The starting design was an antibody Fv directed at a DUF3572 family protein from Rhodobacterales, and it sat across a mostly helical face of that target.

Target: MKKEIAQEKAIAALVWLSSDDALTGQFLGASGLSVEDMRAAIAKGDHGFLSAVVEFISQDDAWVVEAAGAIGLTPDEFVTLRQVMLGRSATHWT

Starting design: VH: EVQLQQPGPVLVKPGASVRMSCKASGYTFTSYAMNWVKQSHGKSLEWIGIIYPKNGNTKYNQKFKGKATLTVDTSSSTAYMELNSLTSEDSAVYYCTRAISNILGLAGMDYWGQGTSVTVSS VL: DVVLTQTPLSLPVNIGDQASISCKSTKSVVDSDGLNFLDWYLQKPGQSPQLLIYLAKIRFSGVPDRFSGSGSGTDFTLKISRVEAEDLGVYYCFQSLSTPTFGSGTKLEIK

Predicted structure:
Amino acid sequence: MKKEIAQEKAIAALVWLSSDDALTGQFLGASGLSVEDMRAAIAKGDHGFLSAVVEFISQDDAWVVEAAGAIGLTPDEFVTLRQVMLGRSATHWT
Amino acid sequence: EVQLQQPGPVLVKPGASVRMSCKASGYTFTSYAMNWVKQSHGKSLEWIGIIYPKNGNTKYNQKFKGKATLTVDTSSSTAYMELNSLTSEDSAVYYCTRAISNILGLAGMDYWGQGTSVTVSS
Amino acid sequence: DVVLTQTPLSLPVNIGDQASISCKSTKSVVDSDGLNFLDWYLQKPGQSPQLLIYLAKIRFSGVPDRFSGSGSGTDFTLKISRVEAEDLGVYYCFQSLSTPTFGSGTKLEIK
Repeated sequence: MKKEIAQEKAIAALVWLSSDDALTGQFLGASGLSVEDMRAAIAKGDHGFLSAVVEFISQDDAWVVEAAGAIGLTPDEFVTLRQVMLGRSATHWT
Repeated sequence: EVQLQQPGPVLVKPGASVRMSCKASGYTFTSYAMNWVKQSHGKSLEWIGIIYPKNGNTKYNQKFKGKATLTVDTSSSTAYMELNSLTSEDSAVYYCTRAISNILGLAGMDYWGQGTSVTVSS
Repeated sequence: DVVLTQTPLSLPVNIGDQASISCKSTKSVVDSDGLNFLDWYLQKPGQSPQLLIYLAKIRFSGVPDRFSGSGSGTDFTLKISRVEAEDLGVYYCFQSLSTPTFGSGTKLEIK
């Protein structure tokens, strides 16, 4: 999965998350962020924000299945999306 | 899969009212706002209004205030639009369409019904 | 009200050609967060409109990558890198920063 496609899919995942008030509330509460921050992240393609969204969704298998379906990915491709968003440099330090 | 089911063509008399349905399936009905759009012959699309099923709140294009009334029945996952005092200018195809996310306002009408053709004839 | 002017009104192409459609707005459609409230829809013959691009440049799920949106503020472009027969129909831009309005449409048709 190319980095540009991963950013596109991460934005789509954020849009899916934002459609559920309960999930939005959990994400914003855990992160200390606002709806305005979500909108700005969509506008800018903020990698750190988008990576945090993908990580949040990845905490629950049912959320991964639903999000992947909504954005046109299989669950396995969502795992690949998560790995691309984290970058290989994060794993190299070990 | 997300589906919005609308009834087939309707023929109505001038001065009458019509209420058309939009039955939603494949998603949580109360999580997404529903838009209504008019398409006249040989004309572009016109936005009529939006309804938020969670609380029943509505916003209308000023052009359609007094003409269109939007309601929902959350127990049946159905949105309704009523058009009153019909004239030949109301003859059109009417679509229901879902907003992709409430935080994006009206951007991204992601799924559309097949449309209901309304013909107003004497 | 915000008027969206699309050019061209009719765009004859051959299969495999690149196509480019312009949408110009009488007022800026960008909000304070930097989101451009400009969508693109395709209406194929006898079908409902379908979402292609929202927020100027975000491709809707399942839309082929030959479609791309660009622009900001008042000037927007939809590009199709290689036209296919399934791409034929009428394209509409749509703004929703204020009272929503649609563009006049661009008919993509085979020469």

All structures and binding effects described here were computed, and experiments would be needed to confirm them. H: and L: mark the heavy and light chains, numbered sequentially rather than by an antibody scheme; unprefixed residues belong to the target.

CDR-H3 lay against Val15, Ser18, Val35 and Met38, with H:Lys54 pairing with Asp21 nearby. CDR-L1 surrounded Arg39, while CDR-L2 stretched from Glu8 to Ile71. Each trial was compared with the parent sequence, the best design up to that point.

The first trial swapped L:aspartate 31 and L:aspartate 33 to tyrosine, and L:serine 61 to leucine. Both aspartates had formed salt bridges with Arg39, and the serine had touched Ile71 and Gly72. The variant ranked lower. The pose shifted, with L:Tyr31 on Ala43, L:Tyr33 reaching Ile11, Ile42 and Leu50, and L:Leu61 lacking a steady partner. The added packing apparently could not repay the lost charge pairing.

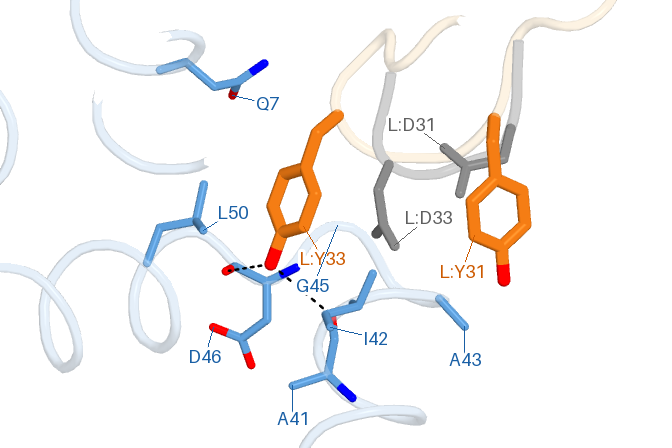
Tyrosines replacing L:Asp31 and L:Asp33 near Ile42, Ala43 and Leu50, with the old binder overlaid on the new pose (old side chains gray, new orange, target blue). Here and below, any dashes link polar atoms that lie close in one sampled model; some don't hold up in repeat predictions, and the text doesn't count them.

Next came H:asparagine 102 to proline and L:phenylalanine 37 to leucine. The asparagine had no steady contact, and the phenylalanine only grazed Arg39. This pair ranked higher and became the parent sequence. H:Pro102 rested on Ser18 and Ser19, while L:Leu37 made no lasting contact. Proline may have stiffened CDR-H3 in a useful shape, although neither swap was tested alone.

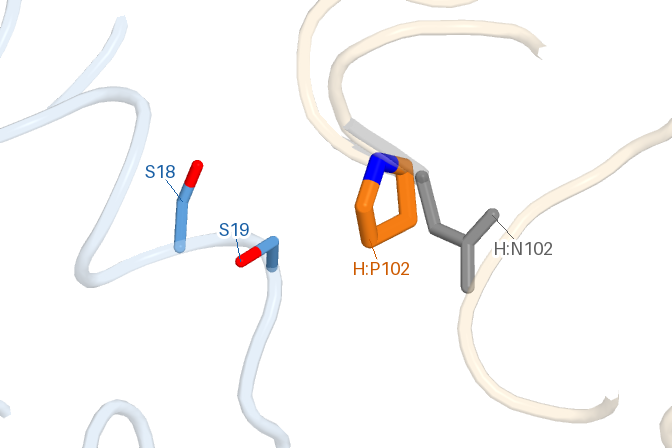
H:asparagine 102 to proline, beside Ser18 and Ser19.

The third trial combined H:isoleucine 100 to lysine, H:proline 102 to histidine and L:glycine 34 to threonine. These residues had lain against Val15, against Ser18 and Ser19, and at the edge of Ala43, respectively. The result ranked far lower. No reliable pose emerged, though a charge beside nonpolar Val15 was one plausible liability.

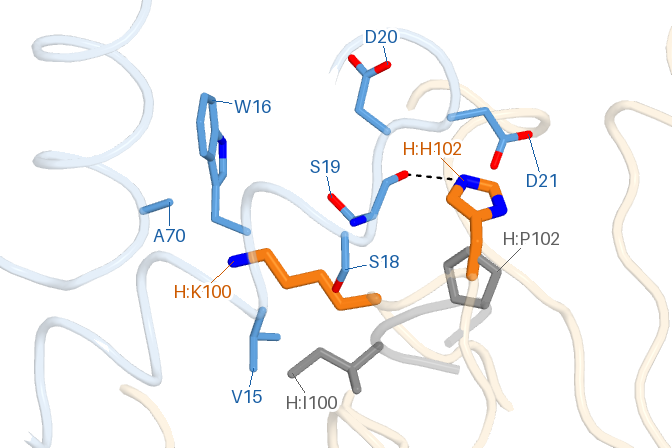
H:isoleucine 100 to lysine and H:proline 102 to histidine, near Val15, Ser18 and Ser19.

L:arginine 59 to lysine altered a CDR-L2 residue that held Glu8 through packing, a salt bridge and a backbone hydrogen bond. It ranked lower. Lysine kept only the salt bridge, and L:Ile58 also left Glu8, suggesting that arginine's broad guanidinium group supplied fit as well as charge.

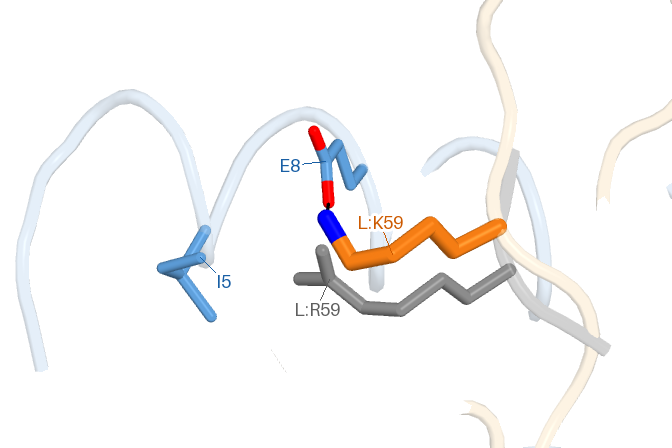
L:arginine 59 to lysine, with Ile5 and Glu8.

The fifth trial swapped L:tyrosine 54 to leucine, L:leucine 55 to tyrosine and L:isoleucine 58 to arginine. The framework tyrosine had met Val15, the leucine had brushed Ile42, and the isoleucine had covered Glu8 and Ile11. Together the swaps ranked far lower. The binder could not be placed with confidence, so no contacts were available to explain the drop.

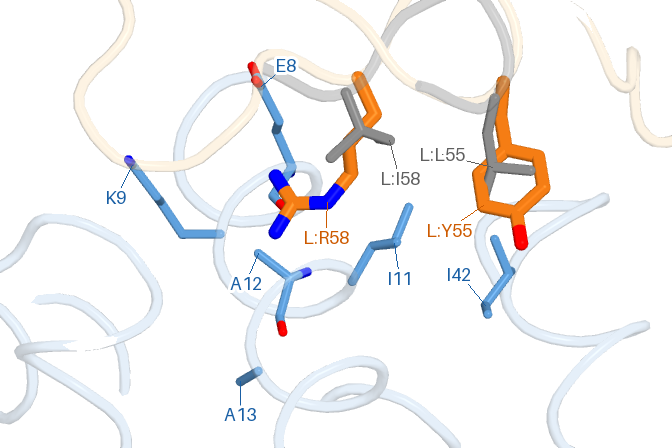
L:isoleucine 58 to arginine and L:leucine 55 to tyrosine, overlaid on the earlier pose near Glu8, Ile11 and Ile42.

In CDR-H1, H:tyrosine 32 to histidine replaced a ring that packed against and hydrogen-bonded to Ser19. The design ranked higher, and the swap was carried forward. Histidine hardly reached Ser19, so the contacts did not account for the gain.

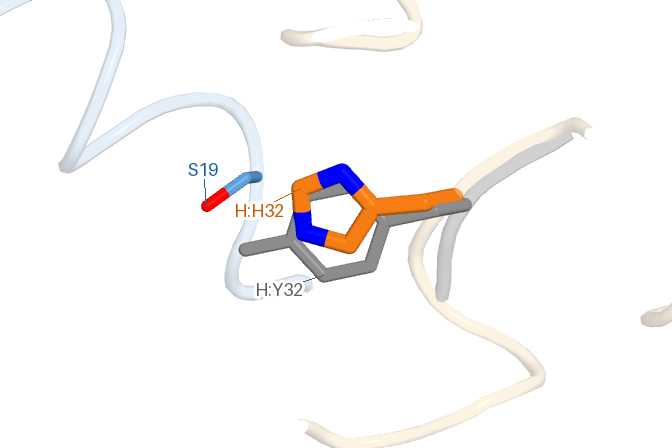
H:tyrosine 32 to histidine, beside Ser19.

The seventh trial paired H:isoleucine 100 to threonine, at the Val15 contact, with L:arginine 59 to lysine, at Glu8. This combination ranked far lower. Threonine only skimmed Val15 and Ser19, and lysine again retained just its salt bridge. Loosening both sites probably compounded the cost.

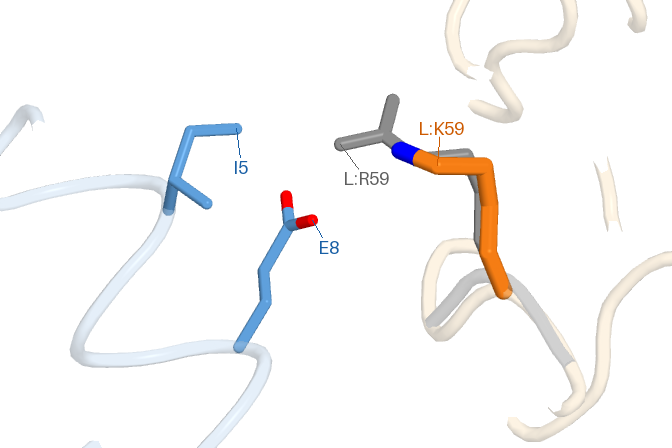
L:arginine 59 to lysine, shown with Ile5 and Glu8.

H:leucine 104 to glutamate was then tried with L:aspartate 31 to tyrosine. The leucine had leaned on Val15 and the aspartate had paired with Arg39. The variant ranked far lower. H:Glu104 made a backbone hydrogen bond with Arg39 while H:Ile103 lost its own, and L:Tyr31 merely packed there. Giving up both a nonpolar contact and a salt bridge was the likely cause.

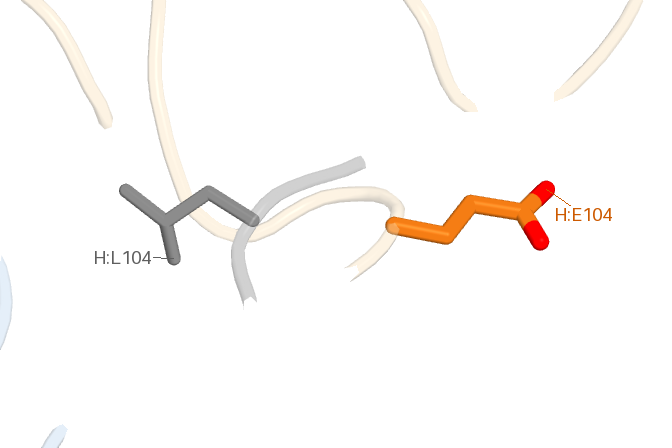
H:leucine 104 to glutamate, with the old binder overlaid on the new pose and no target residue near enough to draw.

The ninth trial made the swaps H:lysine 54 to arginine, H:serine 101 to threonine and L:glycine 34 to aspartate. The lysine had bridged to Asp21, the serine had hydrogen-bonded to Ser18, and the glycine had bordered Ala43. These ranked far lower. H:Thr101 kept the bond and added packing on Val15 and Ser19, but H:Leu104 left Val15. H:Arg54 scarcely met Asp21, and L:Asp34 gained nothing. Crowding in CDR-H3 or the missing salt bridge could have been responsible.

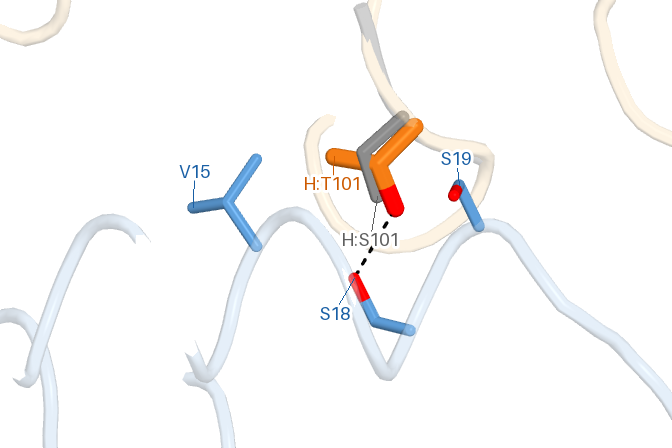
H:serine 101 to threonine, among Val15, Ser18 and Ser19.

L:aspartate 31 to threonine and L:arginine 59 to alanine changed the partners of Arg39 and Glu8, respectively. The pair ranked lower. Threonine only brushed Arg39 and alanine had no steady partner, consistent with a need for complementary charges at these sites.

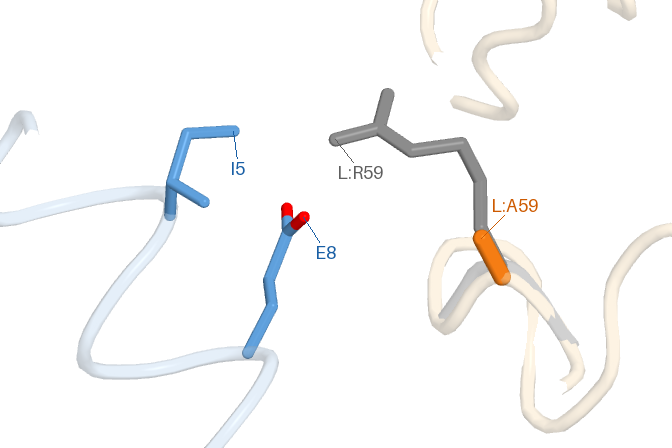
L:arginine 59 to alanine, near Ile5 and Glu8.

The eleventh trial tested H:isoleucine 100 to asparagine, at the Val15 contact. It ranked lower. Asparagine made only glancing contact with Val15 and Ser19, and H:Ile103 slipped off Val35. Taken with the lysine and threonine variants, this suggested a preference for nonpolar bulk.

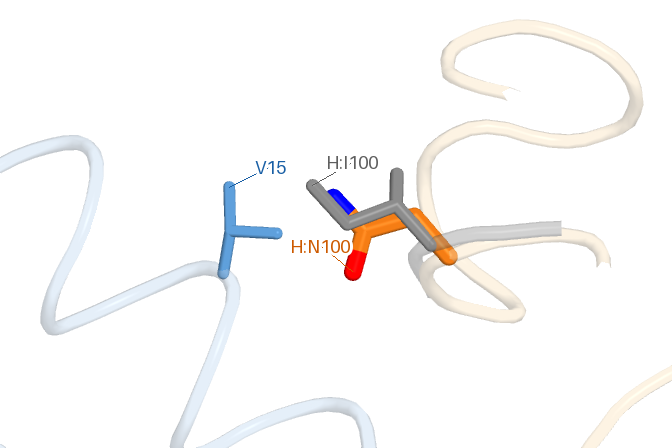
H:isoleucine 100 to asparagine, beside Val15.

Next were H:isoleucine 103 to leucine, L:aspartate 33 to serine and L:serine 61 to alanine. The isoleucine had lain among Ser18, Val35 and Met38, the aspartate had bridged to Arg39, and the serine had touched Ile71 and bonded to the backbone of Ala70 and Gly72. The set ranked higher and became the parent sequence. H:Leu103 traded Val35 for packing on Arg39 and kept its backbone bond to that residue. L:Ser33 still touched Arg39, and L:Ala61 still touched Ile71. Leucine's different branching may have fitted better, but the credit could not be divided. With L:Asp31 in place, the charge at L:33 appeared dispensable.

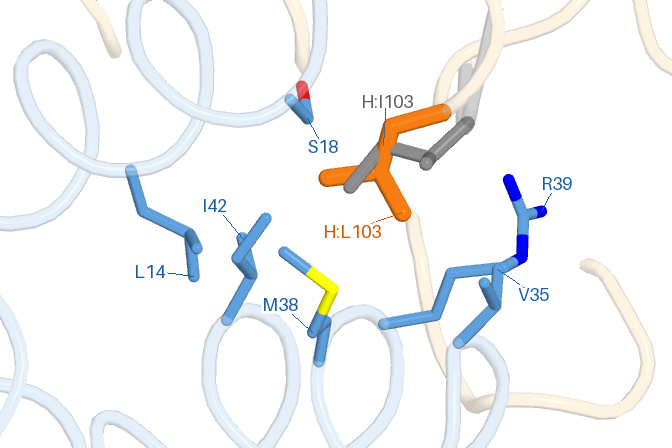
H:isoleucine 103 to leucine, among Ser18, Val35, Met38 and Arg39.

The thirteenth trial swapped H:lysine 54 to asparagine, H:leucine 104 to methionine and L:tyrosine 54 to serine. The lysine had paired with Asp21, the leucine had covered Val15, and the tyrosine had skirted Ala12 and Val15. The design ranked far lower. Neither H:Asn54 nor L:Ser54 held a contact. H:Met104 took over Ser18 and Met38 from H:Leu103, while H:Ile100 left Val15. This rearrangement of the loop probably added to the cost of losing the salt bridge.

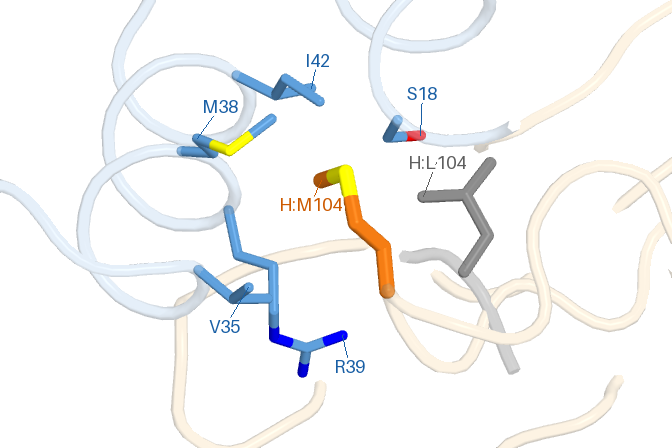
H:leucine 104 to methionine near Ser18, Met38 and Arg39, with the old binder overlaid on the new pose.

H:serine 31 to tryptophan and H:histidine 32 to arginine, both at the fringe of Ser19, were combined with L:arginine 59 to asparagine, at Glu8. They ranked far lower. H:Trp31 lay on Asp20 and Asp21, and H:Arg32 bonded to Ser19, but L:Asn59 lost Glu8. The new contacts seemingly did not compensate, and may themselves have been unfavorable.

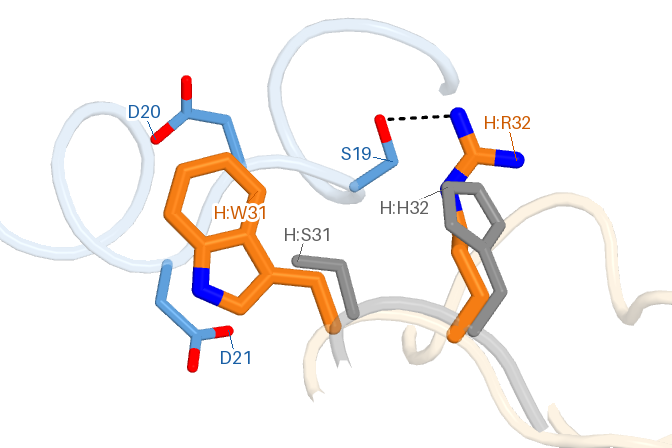
H:serine 31 to tryptophan and H:histidine 32 to arginine, by Ser19, Asp20 and Asp21.

H:serine 101 to arginine replaced the hydroxyl that bonded to Ser18. This single swap ranked far lower. Arginine bonded to the backbone of Ser18 and packed against Ser18 and Ser19, while H:Leu103 lost its packing on Arg39. As with threonine, a larger side chain seemed to disturb its neighbors in the loop.

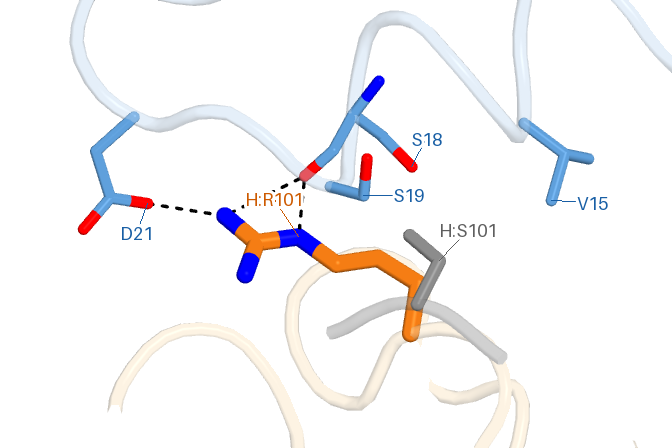
H:serine 101 to arginine, near Val15, Ser18, Ser19 and Asp21.

The sixteenth trial took H:proline 102 to asparagine and L:aspartate 31 to glutamine, changing contacts with Ser19 and Arg39, respectively. The variant ranked far lower. Asparagine found no steady partner, glutamine hardly reached Arg39, and H:Leu103 left Met38. A looser loop and the lost charge may both have contributed.

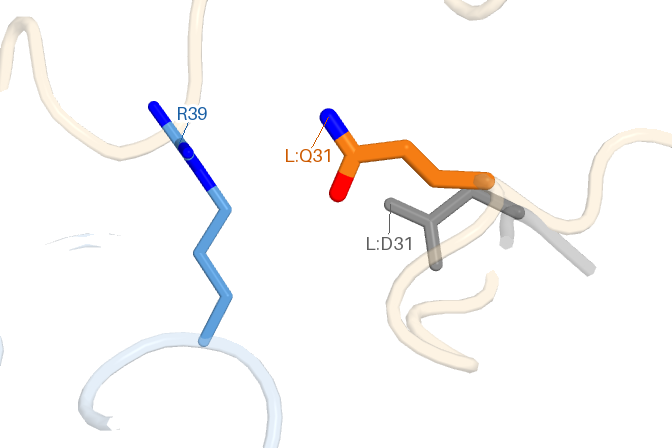
L:aspartate 31 to glutamine, beside Arg39.

The best design overall came from the twelfth trial and ranked far higher than the start, with a confidently predicted interface. It carried H:His32, H:Pro102, H:Leu103, L:Ser33, L:Leu37 and L:Ala61.

Final design: VH: EVQLQQPGPVLVKPGASVRMSCKASGYTFTSHAMNWVKQSHGKSLEWIGIIYPKNGNTKYNQKFKGKATLTVDTSSSTAYMELNSLTSEDSAVYYCTRAISPLLGLAGMDYWGQGTSVTVSS VL: DVVLTQTPLSLPVNIGDQASISCKSTKSVVDSSGLNLLDWYLQKPGQSPQLLIYLAKIRFAGVPDRFSGSGSGTDFTLKISRVEAEDLGVYYCFQSLSTPTFGSGTKLEIK

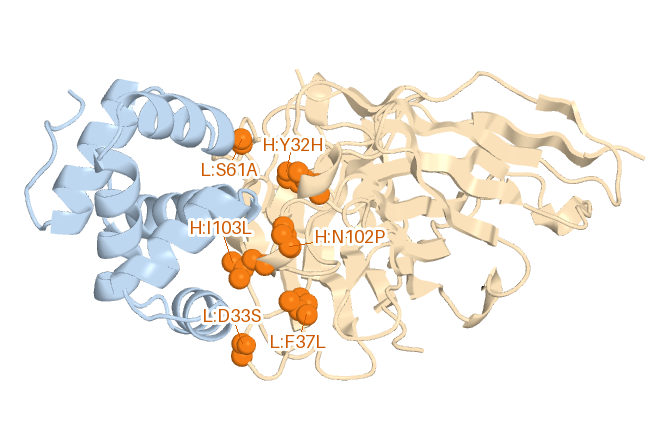
The final complex, with the target pale blue, the binder pale orange and side chains changed from the start as orange spheres.

Against this target, the predictions favored a closely fitted CDR-H3: nonpolar H:Ile100 and H:Leu104 on Val15, small H:Ser101 bonded to Ser18, H:Pro102 on Ser19, and H:Leu103 against Ser18, Met38 and Arg39. Around it they favored L:Arg59 facing Glu8, where even lysine fell short, and, on evidence from combined swaps only, L:Asp31 facing Arg39 and H:Lys54 facing Asp21. L:Leu35 and L:Ile58 supplied nonpolar packing on Ile42 and Ile11, small residues sufficed at L:33 and L:61, and histidine was preferred to tyrosine at H:32. The predictions argued against polar side chains at H:100 or H:104, extra bulk at H:101, and trading the retained salt bridges for more contact elsewhere.